# Designing a minibinder against a Bacteroidales GTP cyclohydrolase

A glutamate sits in a loop of this target, just before a helix begins, offering both a negative charge and a short hydrocarbon stem. What should a binder place around it? Our target is GTP cyclohydrolase from Bacteroidales, possibly a single domain of it, and our binder is a helical protein of 82 residues.

Target: MIIAVLTYKIELSEVEKHLEKHRMYLDKYYSSGKFIASGAQNPRIGGIILMNTTKDDAQILIKEDPFFRNNIAEYELIEFSPTKYQVGFEQFIKR

Starting binder: QVPLGVRQDREQLRAMEDRLKQTGRRVKANRNGNPALLAWLKKRYRTYRKIVNRLRRRLQEKEAALAAAIASGEATPADALQ

This is the structural model for those sequences.
């Protein structure tokens, strides 16, 4: 499972202009089941995408993000294996 | 014209300055530590510094434009809170 940590490289007022296209990209991979959740960091210095995929696939997927293509954010990928979780979360875990 | 989003840009800059400072302290603390961790911290520090420098320049430009708009009557002091 992957946590993608995004840090904005440009001011939020400019990031706002690209949000619709970024959200369309997110919806594509929600529909495929590869993205589980996403949201803004607090404080809002970037975002987070929780992915149900491999690190190699995630490196490919982030290159399709309009935020990546337009140099809006810096990306860090953290891979982890969920070993303990709440009832119902197993539906998002591929074995 | 009246620049918008100055408040959120200030908050973003403040948060990024704090992150840059925290990363700088971690670089110092790990100077003689694990080389892979130190290299990773230095890369993050350089990235955050570039972001902070850009955000500072952009915010200074927006604040100057807003001050000019207030002086000309195109904006109010309340617009600086947006």
């Amino acid at each position: 499972m992957i946590i993608a940590v995004l840090t904005y490289k440009i001011e939020l007022s400019e990031v706002e202009k690209h949000l619709e296209k970024h959200r369309m990209y997110l919806d594509k991979y929600y529909s495929s089941g590869k993205f589980i959740a996403s949201g803004a960091q607090n404080p809002r210095i970037g975002g987070i995408i929780l992915m149900n995929t491999t690190k190699d696939d995630a490196q490919i997927l982030i290159k399709e993000d309009p935020f990546f293509r337009n140099n809006i954010a810096e990306y860090e990928l953290i891979e982890f294996s969920p070993t303990k979780y709440q009832v119902g979360f197993e539906q998002f875990i591929k074995r | 014209q009246v620049p918008l989003g100055v408040r959120q840009d200030r908050e973003q800059l403040r948060a990024m300055e704090d992150r840059l400072k925290q990363t700088g302290r971690r670089v110092k603390a790990n100077r003689n530590g694990n080389p892979a961790l130190l290299a990773w911290l230095k890369k993050r520090y350089r990235t955050y510094r570039k972001i902070v420098n850009r955000l500072r320049r952009r915010l200074q430009e927006k604040e100057a434009a807003l001050a000019a708009a207030i002086a000309s009557g195109e904006a109010t002091p309340a617009d600086a809170l947006q």

All structures and outcomes here come from computer prediction, with no laboratory measurement behind them. Each variant makes one substitution in the binder and is compared with the parent sequence, the best design up to that point.

## 1. D9->I

Binder D9, in helix 1, rests against target E11 and hydrogen-bonds to the backbone of L12 and S13 and to the S13 side chain. What does D9->I do?

Prediction: A large loss. The model finds no reliable placement for the binder. Aspartate probably caps the start of the target helix by accepting hydrogen bonds, which isoleucine's side chain cannot do.

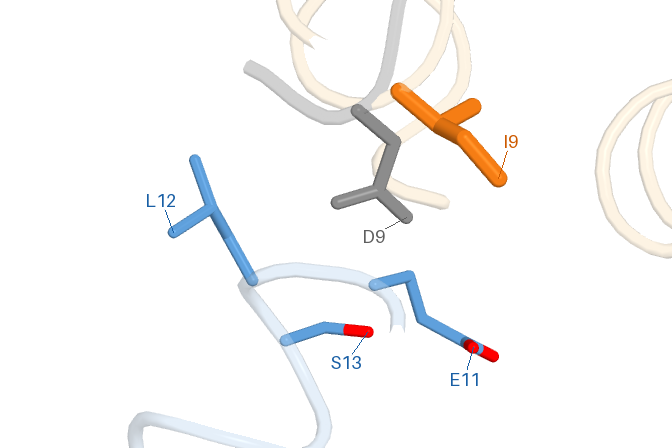
D9->I beside target E11, L12 and S13, with the old side chain gray, the new one orange and target residues blue. Throughout, dashed lines are the polar contacts of just the one model drawn; the text counts only contacts that most of the models share.

## 2. R58->M

In helix 2, binder R58 lies against target E11 and forms a salt bridge with it. How does the uncharged R58->M compare?

Prediction: It scores below the parent sequence. Methionine touches target I10 and E11, but the salt bridge goes, as does binder L55's contact with E11. Binder Q8 gains a hydrogen bond to target E16 and binder I51 reaches T7, apparently too little compensation.

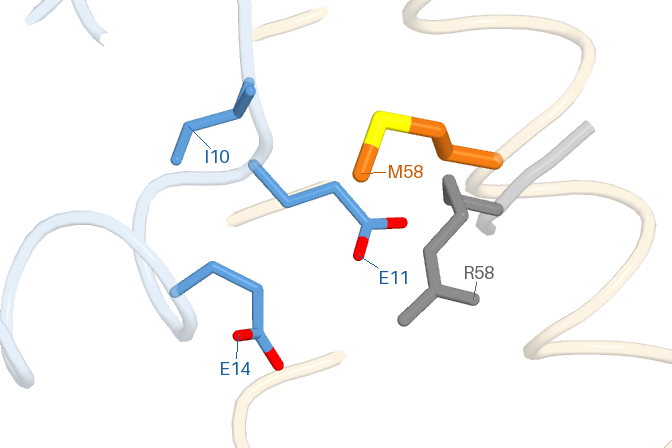
R58->M with target I10, E11 and E14.

## 3. A15->D

Binder A15, in helix 1, sits against P43 in a target loop. What happens with A15->D?

Prediction: The variant is far less likely to bind, by the model, and has no dependable pose. A carboxylate pressed against proline would probably lose water without gaining a partner.

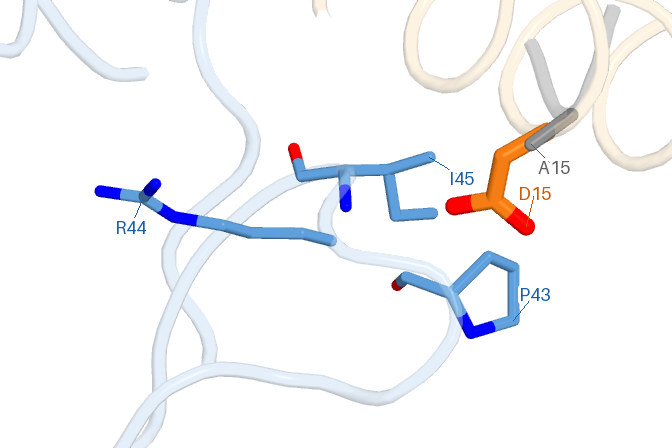
A15->D laid onto the earlier design's pose, with target P43, R44 and I45.

## 4. L55->F

Binder L55, in helix 2, nestles against target I10 and E11. What follows from L55->F, a larger hydrophobic side chain?

Prediction: A loss. Phenylalanine touches the same residues, but the binder shifts and its D9 loses the hydrogen bonds to target L12 and S13. The ring's bulk seems to disturb polar contacts made by the other helix.

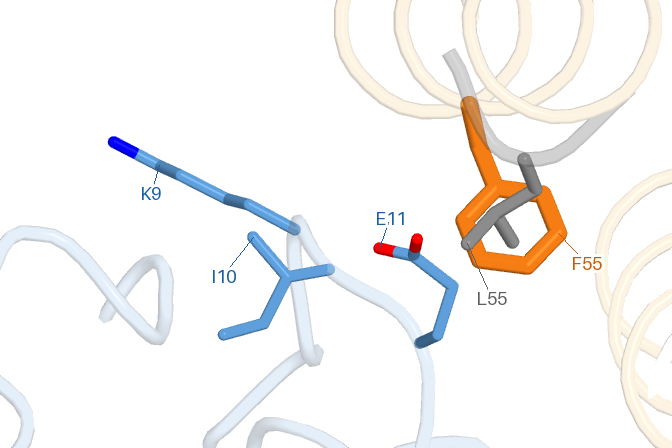
L55->F with target K9, I10 and E11.

## 5. D9->S

Binder D9 hydrogen-bonds to target L12 and S13. How does D9->S, small and polar, fare there?

Prediction: It is predicted to bind worse. Serine only grazes target E11, and the original hydrogen bonds vanish, perhaps because it is too short. New ones, from binder Q8 to target E16 and binder R54 to the target K9 backbone, do not make up the difference.

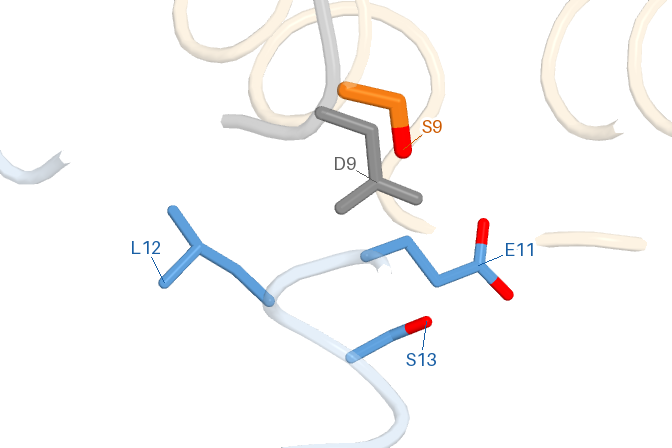
D9->S with target E11, L12 and S13.

## 6. A15->E

Binder A15 touches target P43. What about A15->E, whose charge sits farther from the backbone than aspartate's?

Prediction: A large loss, with no trustworthy pose. The extra reach does not help, suggesting that the spot is too tight, too nonpolar, or both.

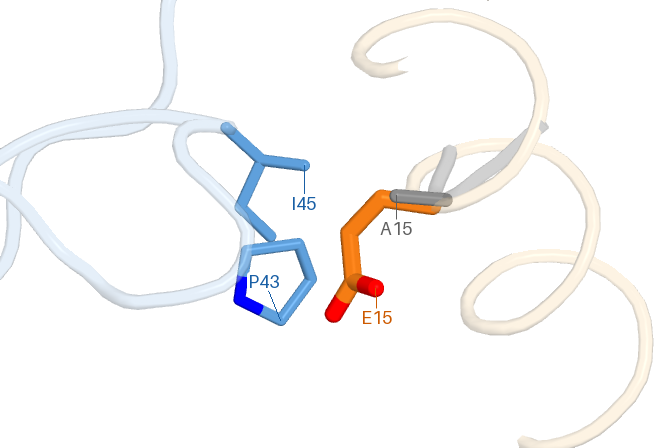
A15->E laid onto the earlier design's pose, with target P43 and I45.

## 7. V6->T

Binder V6, in helix 1, has no lasting contact with the target. Does V6->T, which swaps a methyl for a hydroxyl, matter?

Prediction: The variant scores about level with the parent sequence. Threonine also stays clear of the target, so V6 is kept.

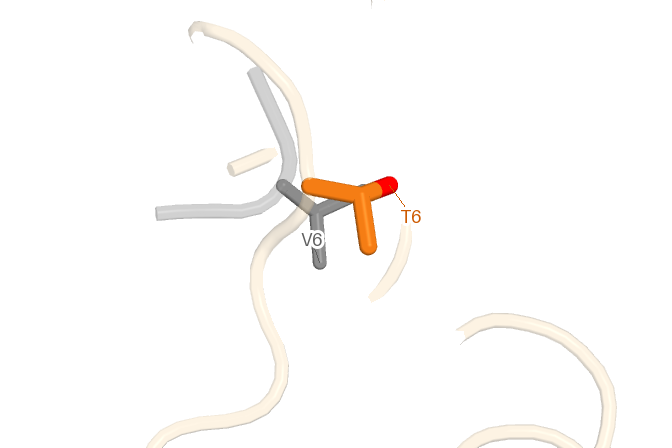
V6->T, with no target residue near enough to draw.

## 8. R58->Y

Binder R58 pairs its charge with target E11. What does R58->Y, offering a ring and a hydroxyl, bring?

Prediction: The variant is less likely to bind, by the model. Tyrosine lies against E11 and hydrogen-bonds to it, while binder Q8 bonds to target E16. Since methionine also falls short, the positive charge appears to matter here.

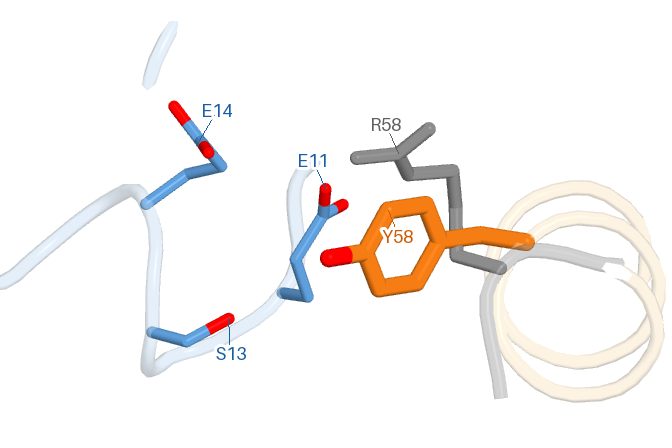
R58->Y with target E11, S13 and E14.

## 9. Q8->N

Binder Q8, in helix 1, leans on target L12. Q8->N keeps the amide and removes one methylene. What is the effect?

Prediction: It scores far below the parent sequence, and the model cannot place it with confidence. Asparagine has less reach and favors helices less, but the lone contact with L12 hardly explains so large a drop.

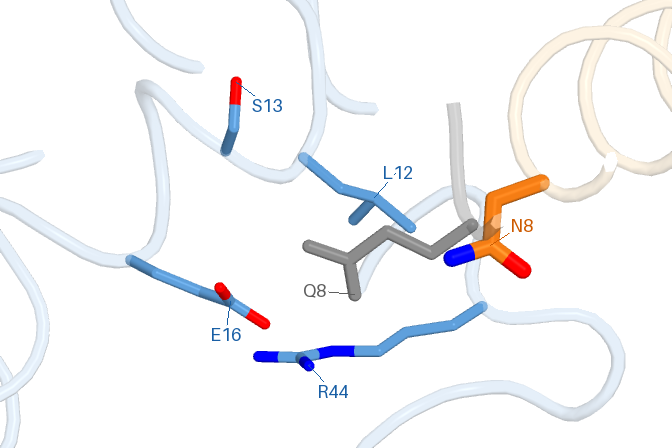
Q8->N with target L12, S13, E16 and R44.

## 10. D9->G

D9->G removes the binder side chain that meets target E11, L12 and S13. How does the design respond?

Prediction: A loss. Glycine makes no persistent contact. Binder Q8, W40 and Y48 pick up contacts with target E16, E76 and T7 respectively, but these seem unable to replace aspartate's hydrogen bonds.

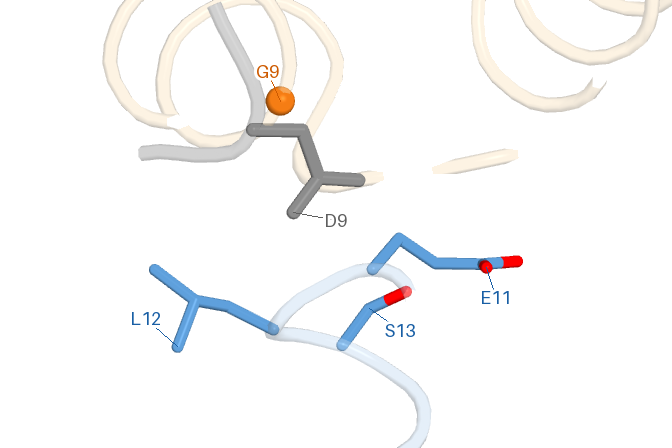
D9->G with target E11, L12 and S13.

## 11. R54->H

Binder R54, in helix 2, touches target I10 and forms a salt bridge with E11. What comes of R54->H?

Prediction: A gain, and this variant becomes the parent sequence. Histidine hydrogen-bonds to E11 in place of the salt bridge. With binder R58 already supplying a positive charge, a compact polar partner may fit better, though the contacts alone do not settle why.

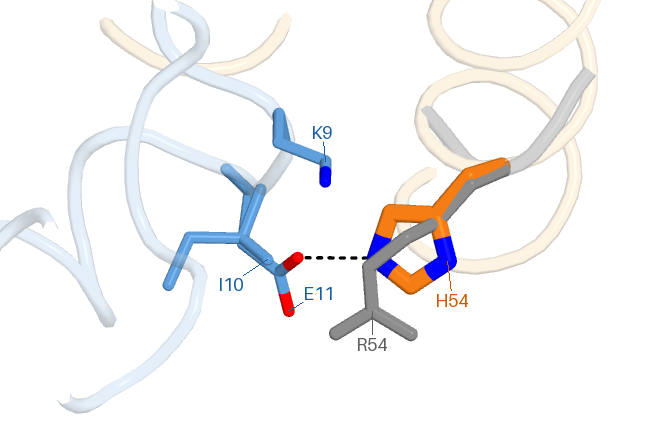
R54->H with target K9, I10 and E11.

## 12. K62->H

Farther along helix 2, binder K62 hydrogen-bonds to target S13. How does K62->H compare?

Prediction: Essentially no change, so K62 stays. Histidine gives up that bond and rests against target E11 instead, apparently an even trade.

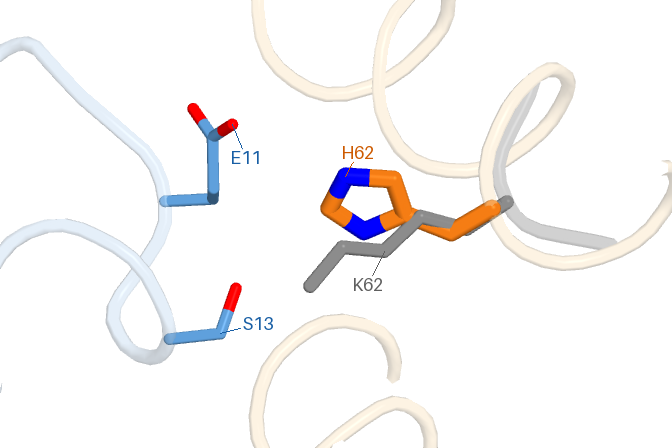
K62->H with target E11 and S13.

## 13. D9->G

With H54 in place, binder D9 still touches target E11 and hydrogen-bonds to L12 and S13. What does D9->G do in this setting?

Prediction: The variant is again predicted to bind worse. Glycine has no stable contact, and H54 does not appear to lessen the need for aspartate's bonds.

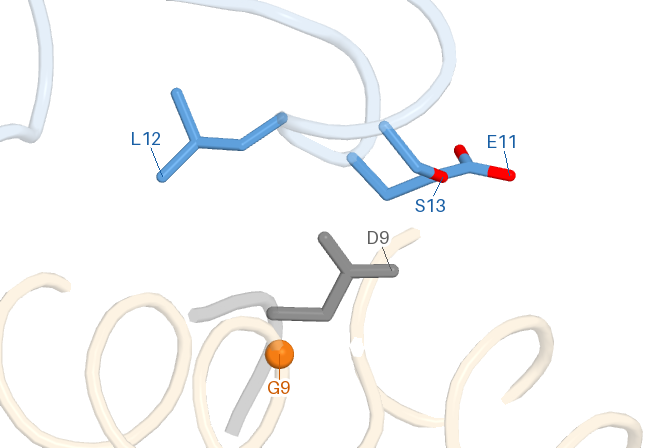
D9->G with target E11, L12 and S13.

## 14. A78->E

Binder A78, in helix 3, makes no regular contact with the target. What does adding a charge through A78->E do?

Prediction: It scores about the same and is not carried forward. Glutamate finds no target partner either, probably being too distant.

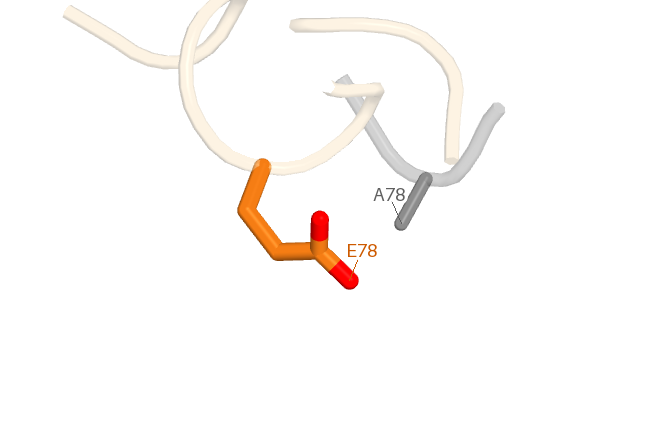
A78->E, with the old binder laid onto the new pose and no target residue near enough to draw.

## 15. I51->Y

Binder I51, in helix 2, lies against target K9. How does the longer, aromatic I51->Y fare?

Prediction: It scores below the parent sequence. Tyrosine keeps the K9 contact, reaches target T7 and E74, and hydrogen-bonds to E74. These contacts do not explain the loss; the ring may simply fit less comfortably than isoleucine.

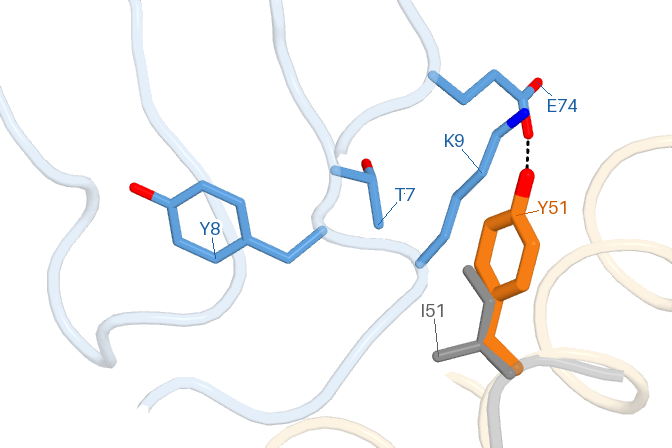
I51->Y with target T7, Y8, K9 and E74.

## 16. A64->R

Binder A64, in helix 2, has no sustained contact with the target. Does the long, positive side chain of A64->R change anything?

Prediction: Neither a clear gain nor a clear loss. Arginine does not engage the target either, and A64 remains.

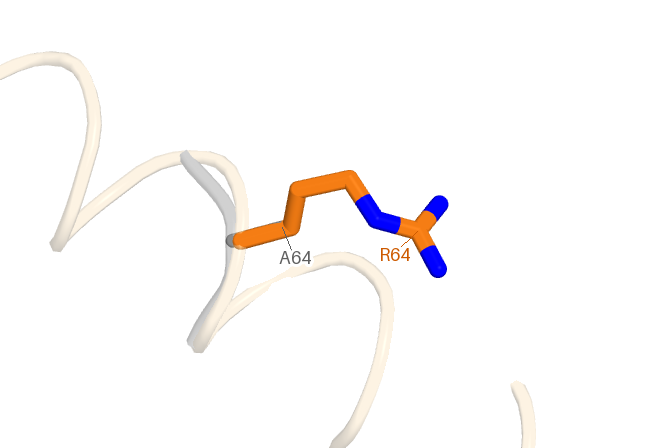
A64->R, with no target residue near enough to draw.

## 17. Y48->D

Binder Y48, in helix 2, only brushes T7 on a target strand. What happens when Y48->D replaces the ring with a short acid?

Prediction: The variant is predicted to bind better and becomes the parent sequence. Aspartate sits near the like charge of target E74, which should be unfavorable. However, binder R19 now hydrogen-bonds to target T7 and lies against I45. Removing the ring may make room for R19, so the benefit could be indirect.

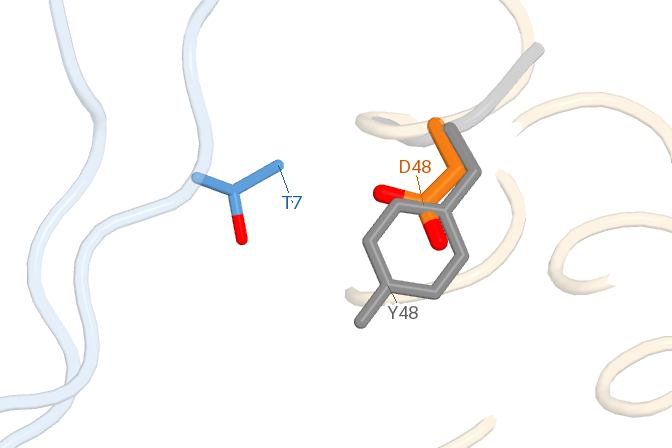
Y48->D with target T7.

## 18. A15->F

Binder A15 rests on target P43, and aromatic rings often stack well on proline. What does A15->F yield?

Prediction: A large loss, with no convincing pose. A hydrophobic ring fares as poorly as the acids, so limited space is the simplest explanation for all three.

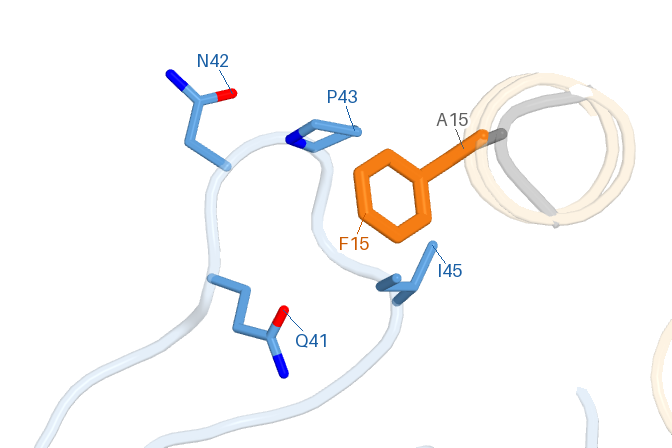
A15->F laid onto the earlier design's pose, with target Q41, N42, P43 and I45.

## 19. A68->E

Binder A68, late in helix 2, forms no consistent target contact. What is the effect of A68->E?

Prediction: The variant roughly ties with the parent sequence and is not kept. Glutamate likewise stays off the interface.

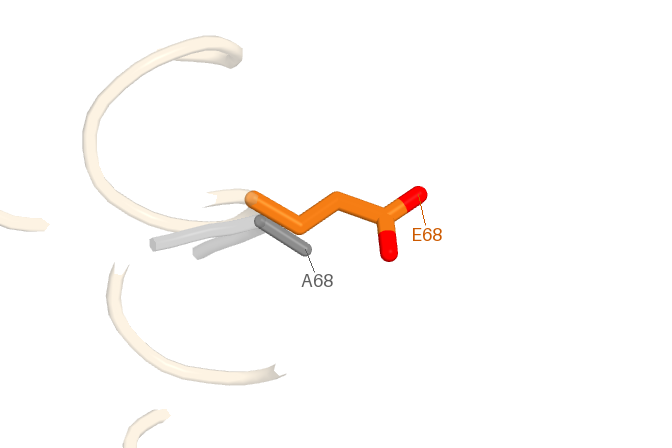
A68->E, with no target residue near enough to draw.

## What does this target want from a binder?

The best design carries R54->H and Y48->D. It scores far above the starting binder, and the model is confident of its interface.

Final binder: QVPLGVRQDREQLRAMEDRLKQTGRRVKANRNGNPALLAWLKKRYRTDRKIVNHLRRRLQEKEAALAAAIASGEATPADALQ

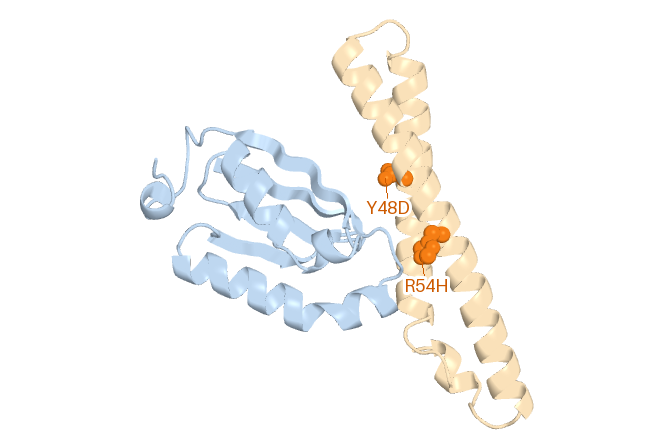
The final complex, with the target pale blue, the binder pale orange and the side chains that differ from the start as orange spheres.

The predictions favor a binder that surrounds the target from I10 to S13. On helix 1, they favor aspartate at position 9 for its hydrogen bonds to L12 and S13, glutamine at 8 beside L12 and E16, and a small alanine at 15 against P43. On helix 2, they favor a positive arginine at 58 and a hydrogen-bonding histidine at 54 for target E11, with aliphatic side chains at 55 and 51 against the same loop.

At binder position 48, aspartate is preferred to tyrosine, perhaps because it lets R19 reach target T7 and I45. Other modelled contacts go untested by substitution: binder Q12 bonds to the backbone of target I10 and L12, binder M16 covers T7 and I45, binder T47 touches E74, and binder W40 and R44 meet E76.

The predictions argue against replacing binder D9, shortening Q8, enlarging A15, removing the charge at 58, or putting aromatic rings at 51 or 55. The substitutions tried at 6, 62, 64, 68 and 78 make little predicted difference.